The target is a site-specific integrase from Gammaproteobacteria.

Target sequence: MLRRQAAKQYGIEIPSQVPMTLVVEHLLAKKDRLAANTWRQYRAALSYAIEQELSITPDTVELEELQAAHRQLARESGYGTNKKGNSTSSNKLKSIKQNDFDIISDYLRSQIGNHQYALALLTWMQAGEATGLRPSEWESAQIIDLDGHTALKIENAKHTNGRGNGSHRHLILDALEPEKVNAIKDMIFMLDGFSREMSFKSFYDGVRSYNYSAVRTALGKRSKYPTLYTYRHQFTANCKASNLSRKEVAALLGQASDATAPLHYGRKQQGRKGATKVKPLAREVETVREKHNQFNIAEYKKVSGIKK

Starting minibinder sequence: MDEEKFKKAAELLIAEAKEKKIPKKILQIMLDQLRENGIDELVTQFLRNHFPDSAEEVIEIIES

In silico complex, binder last:
Amino acid sequence: MLRRQAAKQYGIEIPSQVPMTLVVEHLLAKKDRLAANTWRQYRAALSYAIEQELSITPDTVELEELQAAHRQLARESGYGTNKKGNSTSSNKLKSIKQNDFDIISDYLRSQIGNHQYALALLTWMQAGEATGLRPSEWESAQIIDLDGHTALKIENAKHTNGRGNGSHRHLILDALEPEKVNAIKDMIFMLDGFSREMSFKSFYDGVRSYNYSAVRTALGKRSKYPTLYTYRHQFTANCKASNLSRKEVAALLGQASDATAPLHYGRKQQGRKGATKVKPLAREVETVREKHNQFNIAEYKKVSGIKK
Amino acid sequence: MDEEKFKKAAELLIAEAKEKKIPKKILQIMLDQLRENGIDELVTQFLRNHFPDSAEEVIEIIES
């Protein structure tokens, strides 16, 4: 089964002639589309087949490549498989009510003199809800002038695994309220300042740790609490409640497919009408694939500059 | 950066930070960015937002 699928993917006419290393690459590339049990079955079967081939492979470069593929497969877990249902959303807050946002914000303003991350967290909440960045995307975010428009340039966190809509995206800020543009500027200013003495990871971990305690103190007892990722969920909900198309929402989120946001992000009924004020670049909307349409490999190669 | 202009600006910012209990780390970031970048868009925005009592005088001193 996997060997036949890999043969189709790599253009090999006879499935039995597909190198085992390409079968491993094929399986790893499709992991996120497999149920956890199906993944375990394929991984076990493929691992067994590799062990049989290792026993007959001469001591060559092919043996070394096969051993490397076997170790790579063995290090892979069920993490990142396609789980039925939304277990992450059932355990994490995927929206935030305006009143709760205001309660946390007021608490953090009172704490600016008491905690080194209070201002940073307050700024992050405001900028994050206005723009929908993944928390890691703030590390290299920049404000630029783009053809007379003020834009936020973002390196897409998932572009290297083929799931991002290109390496970068741009949010046009022209219609955004001045206080939200100011929060974005302050966020970039503070990130640059903190980077003099600590890594982004250390800064992010510190702010995330403070958020854990701050939201519990500010809100009191709740079943769920906002995380830094909650503001991306809320931004997505706001986009879904707007007049934006599915392709436009995907472009704003840096997603290669217009099907991703409906499955994994905040719900339309949690969105605040009129809250989304950023706009995507038209060319970034055009590169979003419509997932309900069949993937056209010939067109993909043409657009990406890959020769036949 | 003119060191005398920076010293005058820093005195204002230090005083406001003490009065408003602005964290030492935030004050240090403000001073470092002011010294390195002078008055630019991000520096101006952060001054006006977080050091509102000093912001306009600091800008005037540095740009004089």

However plausible, the structures and binding effects described here are computed predictions, not measurements.

## Variant 1: K25H

The K25H variant is predicted to bind far more weakly than its parent, the starting design. On the binder's second helix, K25 lies against target F194 and forms a salt bridge with target E197. With histidine there, the binder cannot be placed reliably, so its new contacts are unknown. Histidine is shorter and mostly uncharged, and probably cannot replace lysine's greasy stem and positive tip. K25 stays.

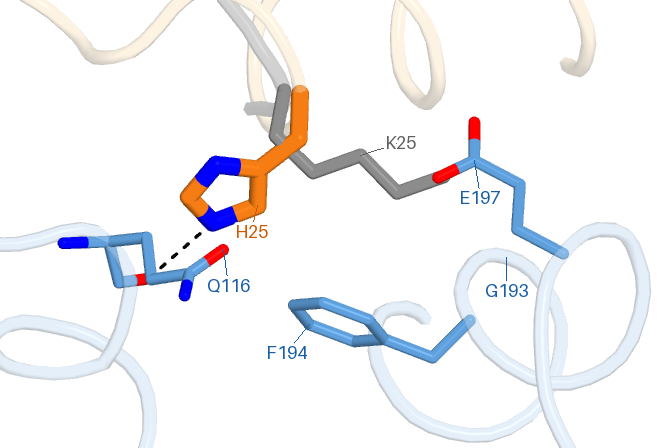
K25H is shown with the old side chain in gray, the new one in orange, and target Q116, G193, F194 and E197 in blue. Each close-up shows one of several predicted models, with close polar atoms joined by dashes; the text counts only contacts that most of the models share.

## Variant 2: F46R

Given F46R, predicted binding drops sharply. F46, on the binder's third helix, nestles against target D186, F189 and M190, whereas the arginine variant has no dependable bound arrangement. Although arginine could in principle pair with D186, burying a charge beside the other, nonpolar residues is likely costly. The change is discarded.

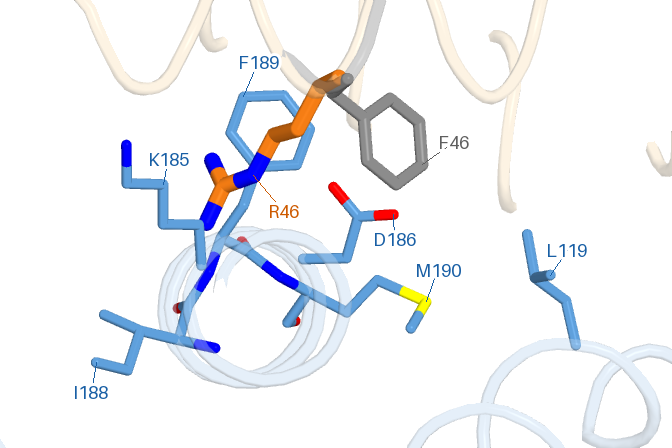
F46R is overlaid on the parent's pose, near target L119, D186, F189 and M190.

## Variant 3: K21Y and V43W

With K21Y and V43W, the binder likely ranks below the parent. In a binder loop, K21 only grazes target I112 and G113, while Y21 makes a backbone-to-backbone hydrogen bond with G113. On the third helix, W43 presses against target F189, which valine hardly reaches.

Elsewhere, binder Q45 gains a hydrogen bond to target D186, but binder Q33 loses its bond to the F189 backbone, and binder D32 and E41 lose their packing against target R196 and K185, respectively. The bulky tryptophan may shift the helices, although neither change is tested alone. Neither is kept.

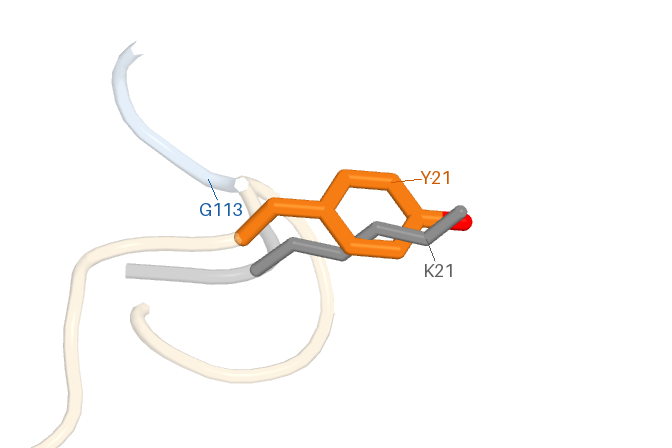
K21Y is shown beside target G113.

## Variant 4: H50Y

The H50Y variant is expected to bind more weakly than the parent. H50, on the binder's third helix, touches target L119 and hydrogen-bonds to target D186. Tyrosine preserves the leucine contact but loses the bond, probably because its hydroxyl sits farther out than histidine's ring nitrogens. H50 is retained.

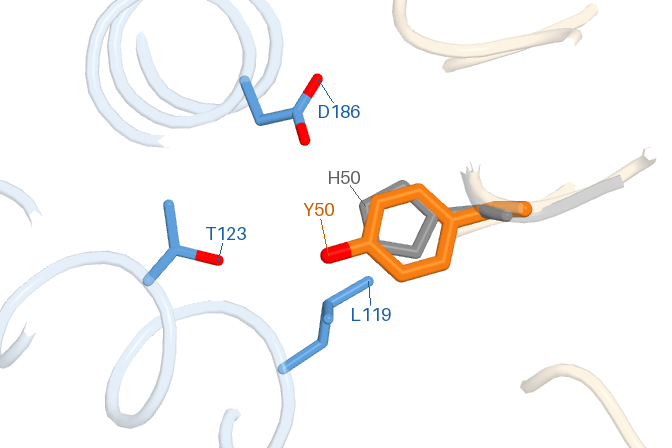
H50Y is shown with target L119, T123 and D186.

## Variant 5: I29Y

Modelled binding falls steeply with I29Y. From the binder's second helix, I29 fits against target F189, G193 and F194. Glycine has no side chain, so it can leave a shallow hollow between larger neighbors. No trustworthy placement emerges for the tyrosine variant, perhaps because its long, polar-tipped ring does not fit that space. The parent is unchanged.

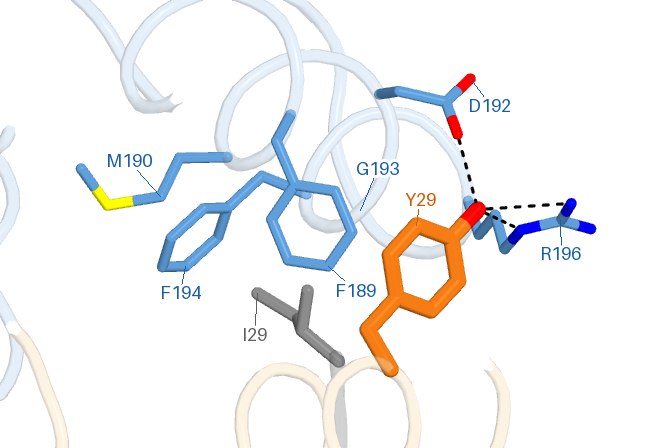
I29Y is shown among target residues including F189, G193 and F194.

## Variant 6: F46M

With F46M, the design ranks far below the parent in predicted binding. The parent's ring meets target D186, F189 and M190, but the methionine variant's position on the target is uncertain. Since methionine is also nonpolar, hydrophobicity alone seems insufficient. Together with F46R, this suggests a need for phenylalanine's broad, rigid ring, which stays.

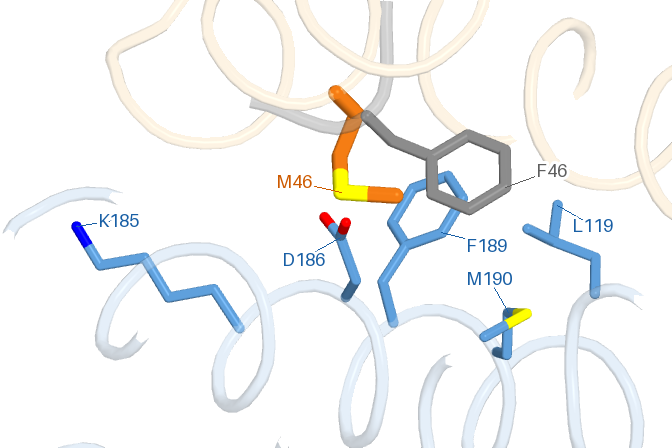
F46M is shown with target L119, K185, D186, F189 and M190.

## Variant 7: Q45N

The Q45N variant is predicted to show stronger binding than the parent. On the binder's third helix, Q45 rests against target N182 and K185. Asparagine keeps those contacts and adds hydrogen bonds to the N182 backbone and to target D186, while binder F46 now reaches target L119. Shortening the side chain by one carbon appears to put the same amide group in better register with its partners. This variant becomes the parent.

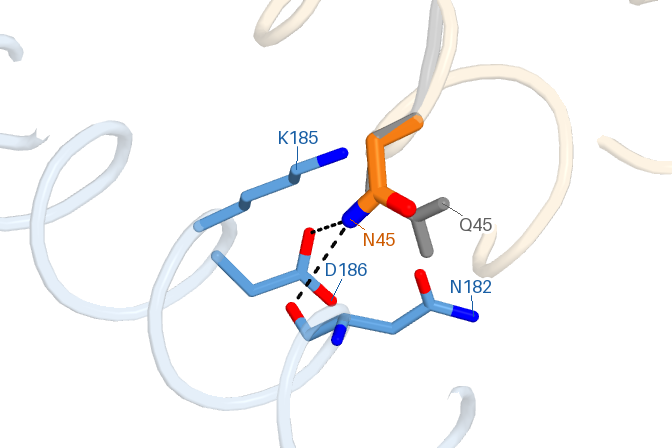
Q45N is shown with target N182, K185 and D186.

## Variant 8: D32N and N49E

Given D32N and N49E, computed binding drops heavily. On the binder's second helix, D32 lies against target R196, whereas neutral N32 only brushes R196 and E197. On the third helix, N49 hydrogen-bonds to target D186. E49 instead touches and hydrogen-bonds to target N182, while bringing its negative charge close to D186. Binder Q33 also gains contact with target G193 but loses its bond to the F189 backbone.

Repulsion from D186 and lost attraction to R196 are both plausible causes, and this pairing cannot separate them. Both changes are dropped.

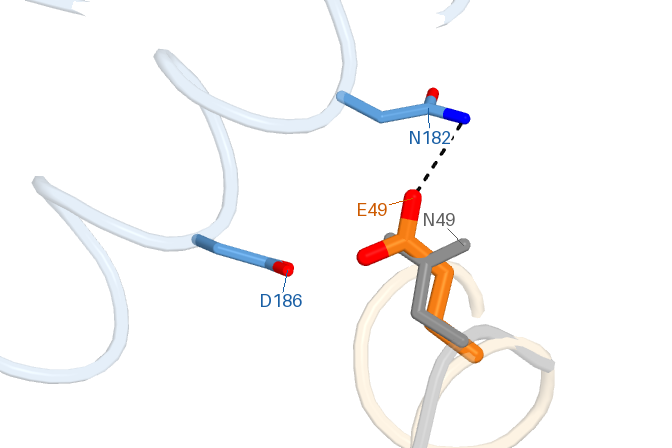
N49E is shown with target N182 and D186.

## Variant 9: N37K and E41D

With N37K and E41D, the binder likely ranks above the parent. N37, on the binder's second helix, has no consistent partner, but the longer, positive K37 forms a salt bridge with target D192. On the third helix, D41 retains the packing and salt bridge that E41 makes with target K185. The new charge pair is a tempting explanation, though neither change can be credited alone. Both join Q45N in the new parent.

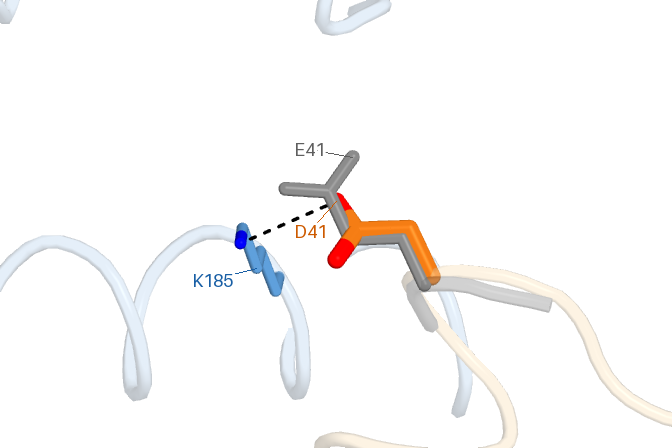
E41D is shown beside target K185.

## Variant 10: K21G

The K21G variant is expected to bind on par with the parent. Lysine and glycine alike only skim target G113 from this binder loop, suggesting that the side chain contributes little. Binder P23 loses its contact with G113, at no evident cost. The parent keeps K21.

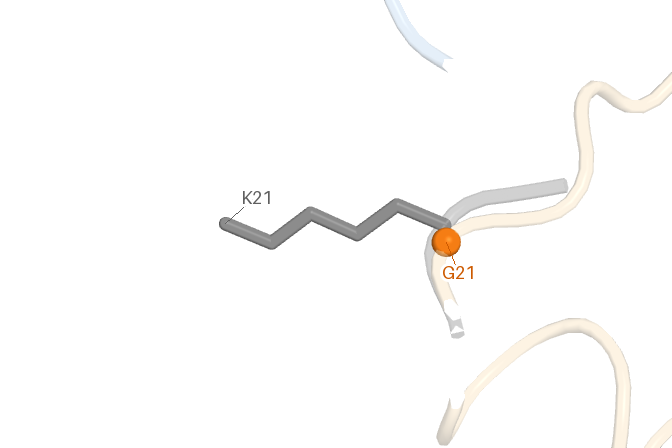
K21G is shown with no target residue near enough to be drawn.

## Variant 11: V43L and H50Y

Predicted binding declines with V43L and H50Y. Binder V43 contacts target F189 in this parent, and leucine does the same. Y50 again stays against target L119 while giving up histidine's hydrogen bond to target D186, and binder D41 loses its packing against target K185. The earlier result for H50Y alone makes it a likely contributor, leaving the effect of V43L unresolved. Neither is carried forward.

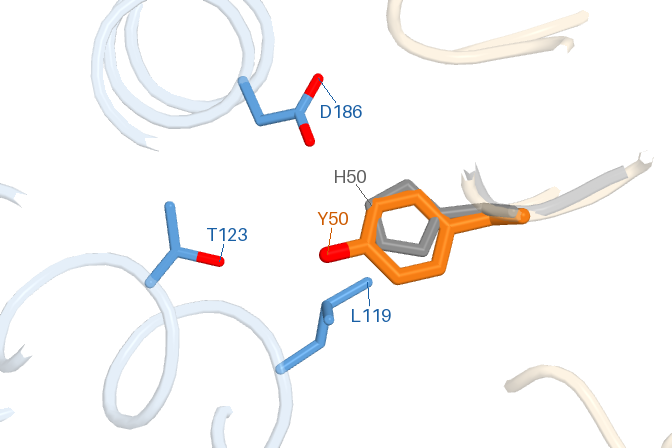
H50Y is shown near target L119, T123 and D186.

## Variant 12: I26S

With I26S, the binder likely falls far behind the parent. I26, on the binder's second helix, makes a nonpolar contact with target L119 that serine scarcely maintains. A small, polar side chain probably leaves this greasy patch poorly covered. I26 remains.

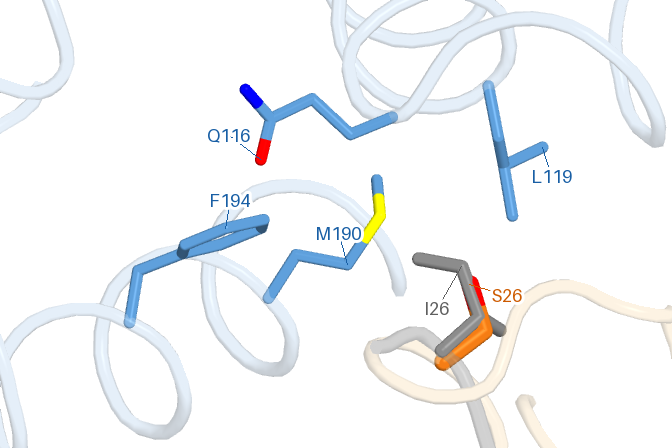
I26S is shown with target Q116, L119, M190 and F194.

## Variant 13: P23H

The P23H variant is expected to bind more strongly than the parent. From its binder loop, P23 touches target I112 and G113. Histidine gives up I112 but lies along target G113, N114, H115 and Q116, and hydrogen-bonds to the Q116 backbone. Binder K25 also gains contact with Q116. A ring with polar nitrogens seems to suit this stretch, where a target helix gives way to a loop and backbone groups are available. P23H is carried forward.

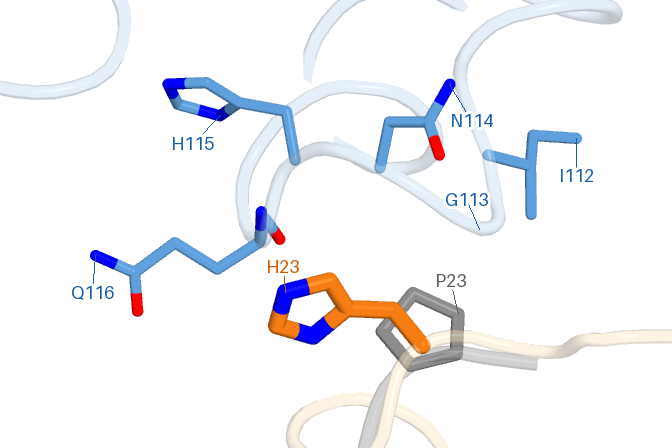
P23H is shown alongside target I112, G113, N114, H115 and Q116.

## Variant 14: F46R

Given F46R in the current parent, predicted binding plunges. Binder F46 here contacts target L119, D186, F189 and M190, and with arginine the complex again cannot be modelled with confidence. The gains elsewhere apparently do not offset replacing this ring with a charged group. F46 is kept.

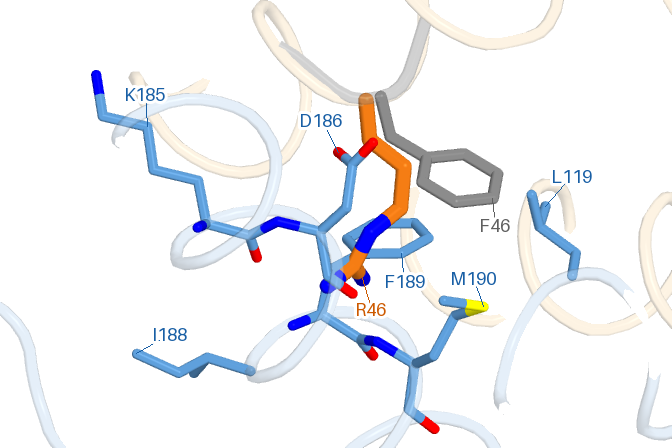
F46R is superimposed on the parent's pose, near target L119, D186, F189 and M190.

## The resulting design

The best design overall carries P23H, N37K, E41D and Q45N. It is predicted to bind far better than the starting design, with a confidently modelled interface.

Final sequence: MDEEKFKKAAELLIAEAKEKKIHKKILQIMLDQLREKGIDDLVTNFLRNHFPDSAEEVIEIIES

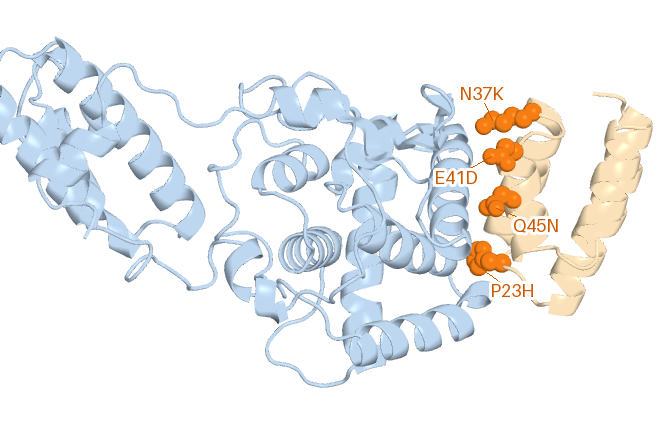
The whole final complex is shown with the target in pale blue, the binder in pale orange and the changed side chains as orange spheres.

## What this target wants

The predictions favor a closely fitted nonpolar center over target L119, F189, M190, G193 and F194. The binder supplies an aromatic ring at F46 and branched aliphatic side chains at I26 and I29, with M30, L42 and V43 also touching target F189.

Around that center, they favor polar groups of suitable reach. The short amides of binder N45 and N49 and the ring of H50 hydrogen-bond to target D186, binder Q33 bonds to target D192 and the F189 backbone, and binder H23 bonds to the backbone of target Q116. Complementary charges complete the interface: binder K25 pairs with target E197, K37 with target D192, D41 with target K185, and D32 and E36 with target R196. Several of these roles rest on modelled contacts rather than isolated changes.

On the binder, the predictions argue against arginine or methionine at 46, a small polar residue at 26, tyrosine at 29 or 50, and histidine at 25. More tentatively, because the evidence comes from paired changes, they disfavor a very bulky residue at 43, removing the charge at 32, and an acid at 49 beside target D186.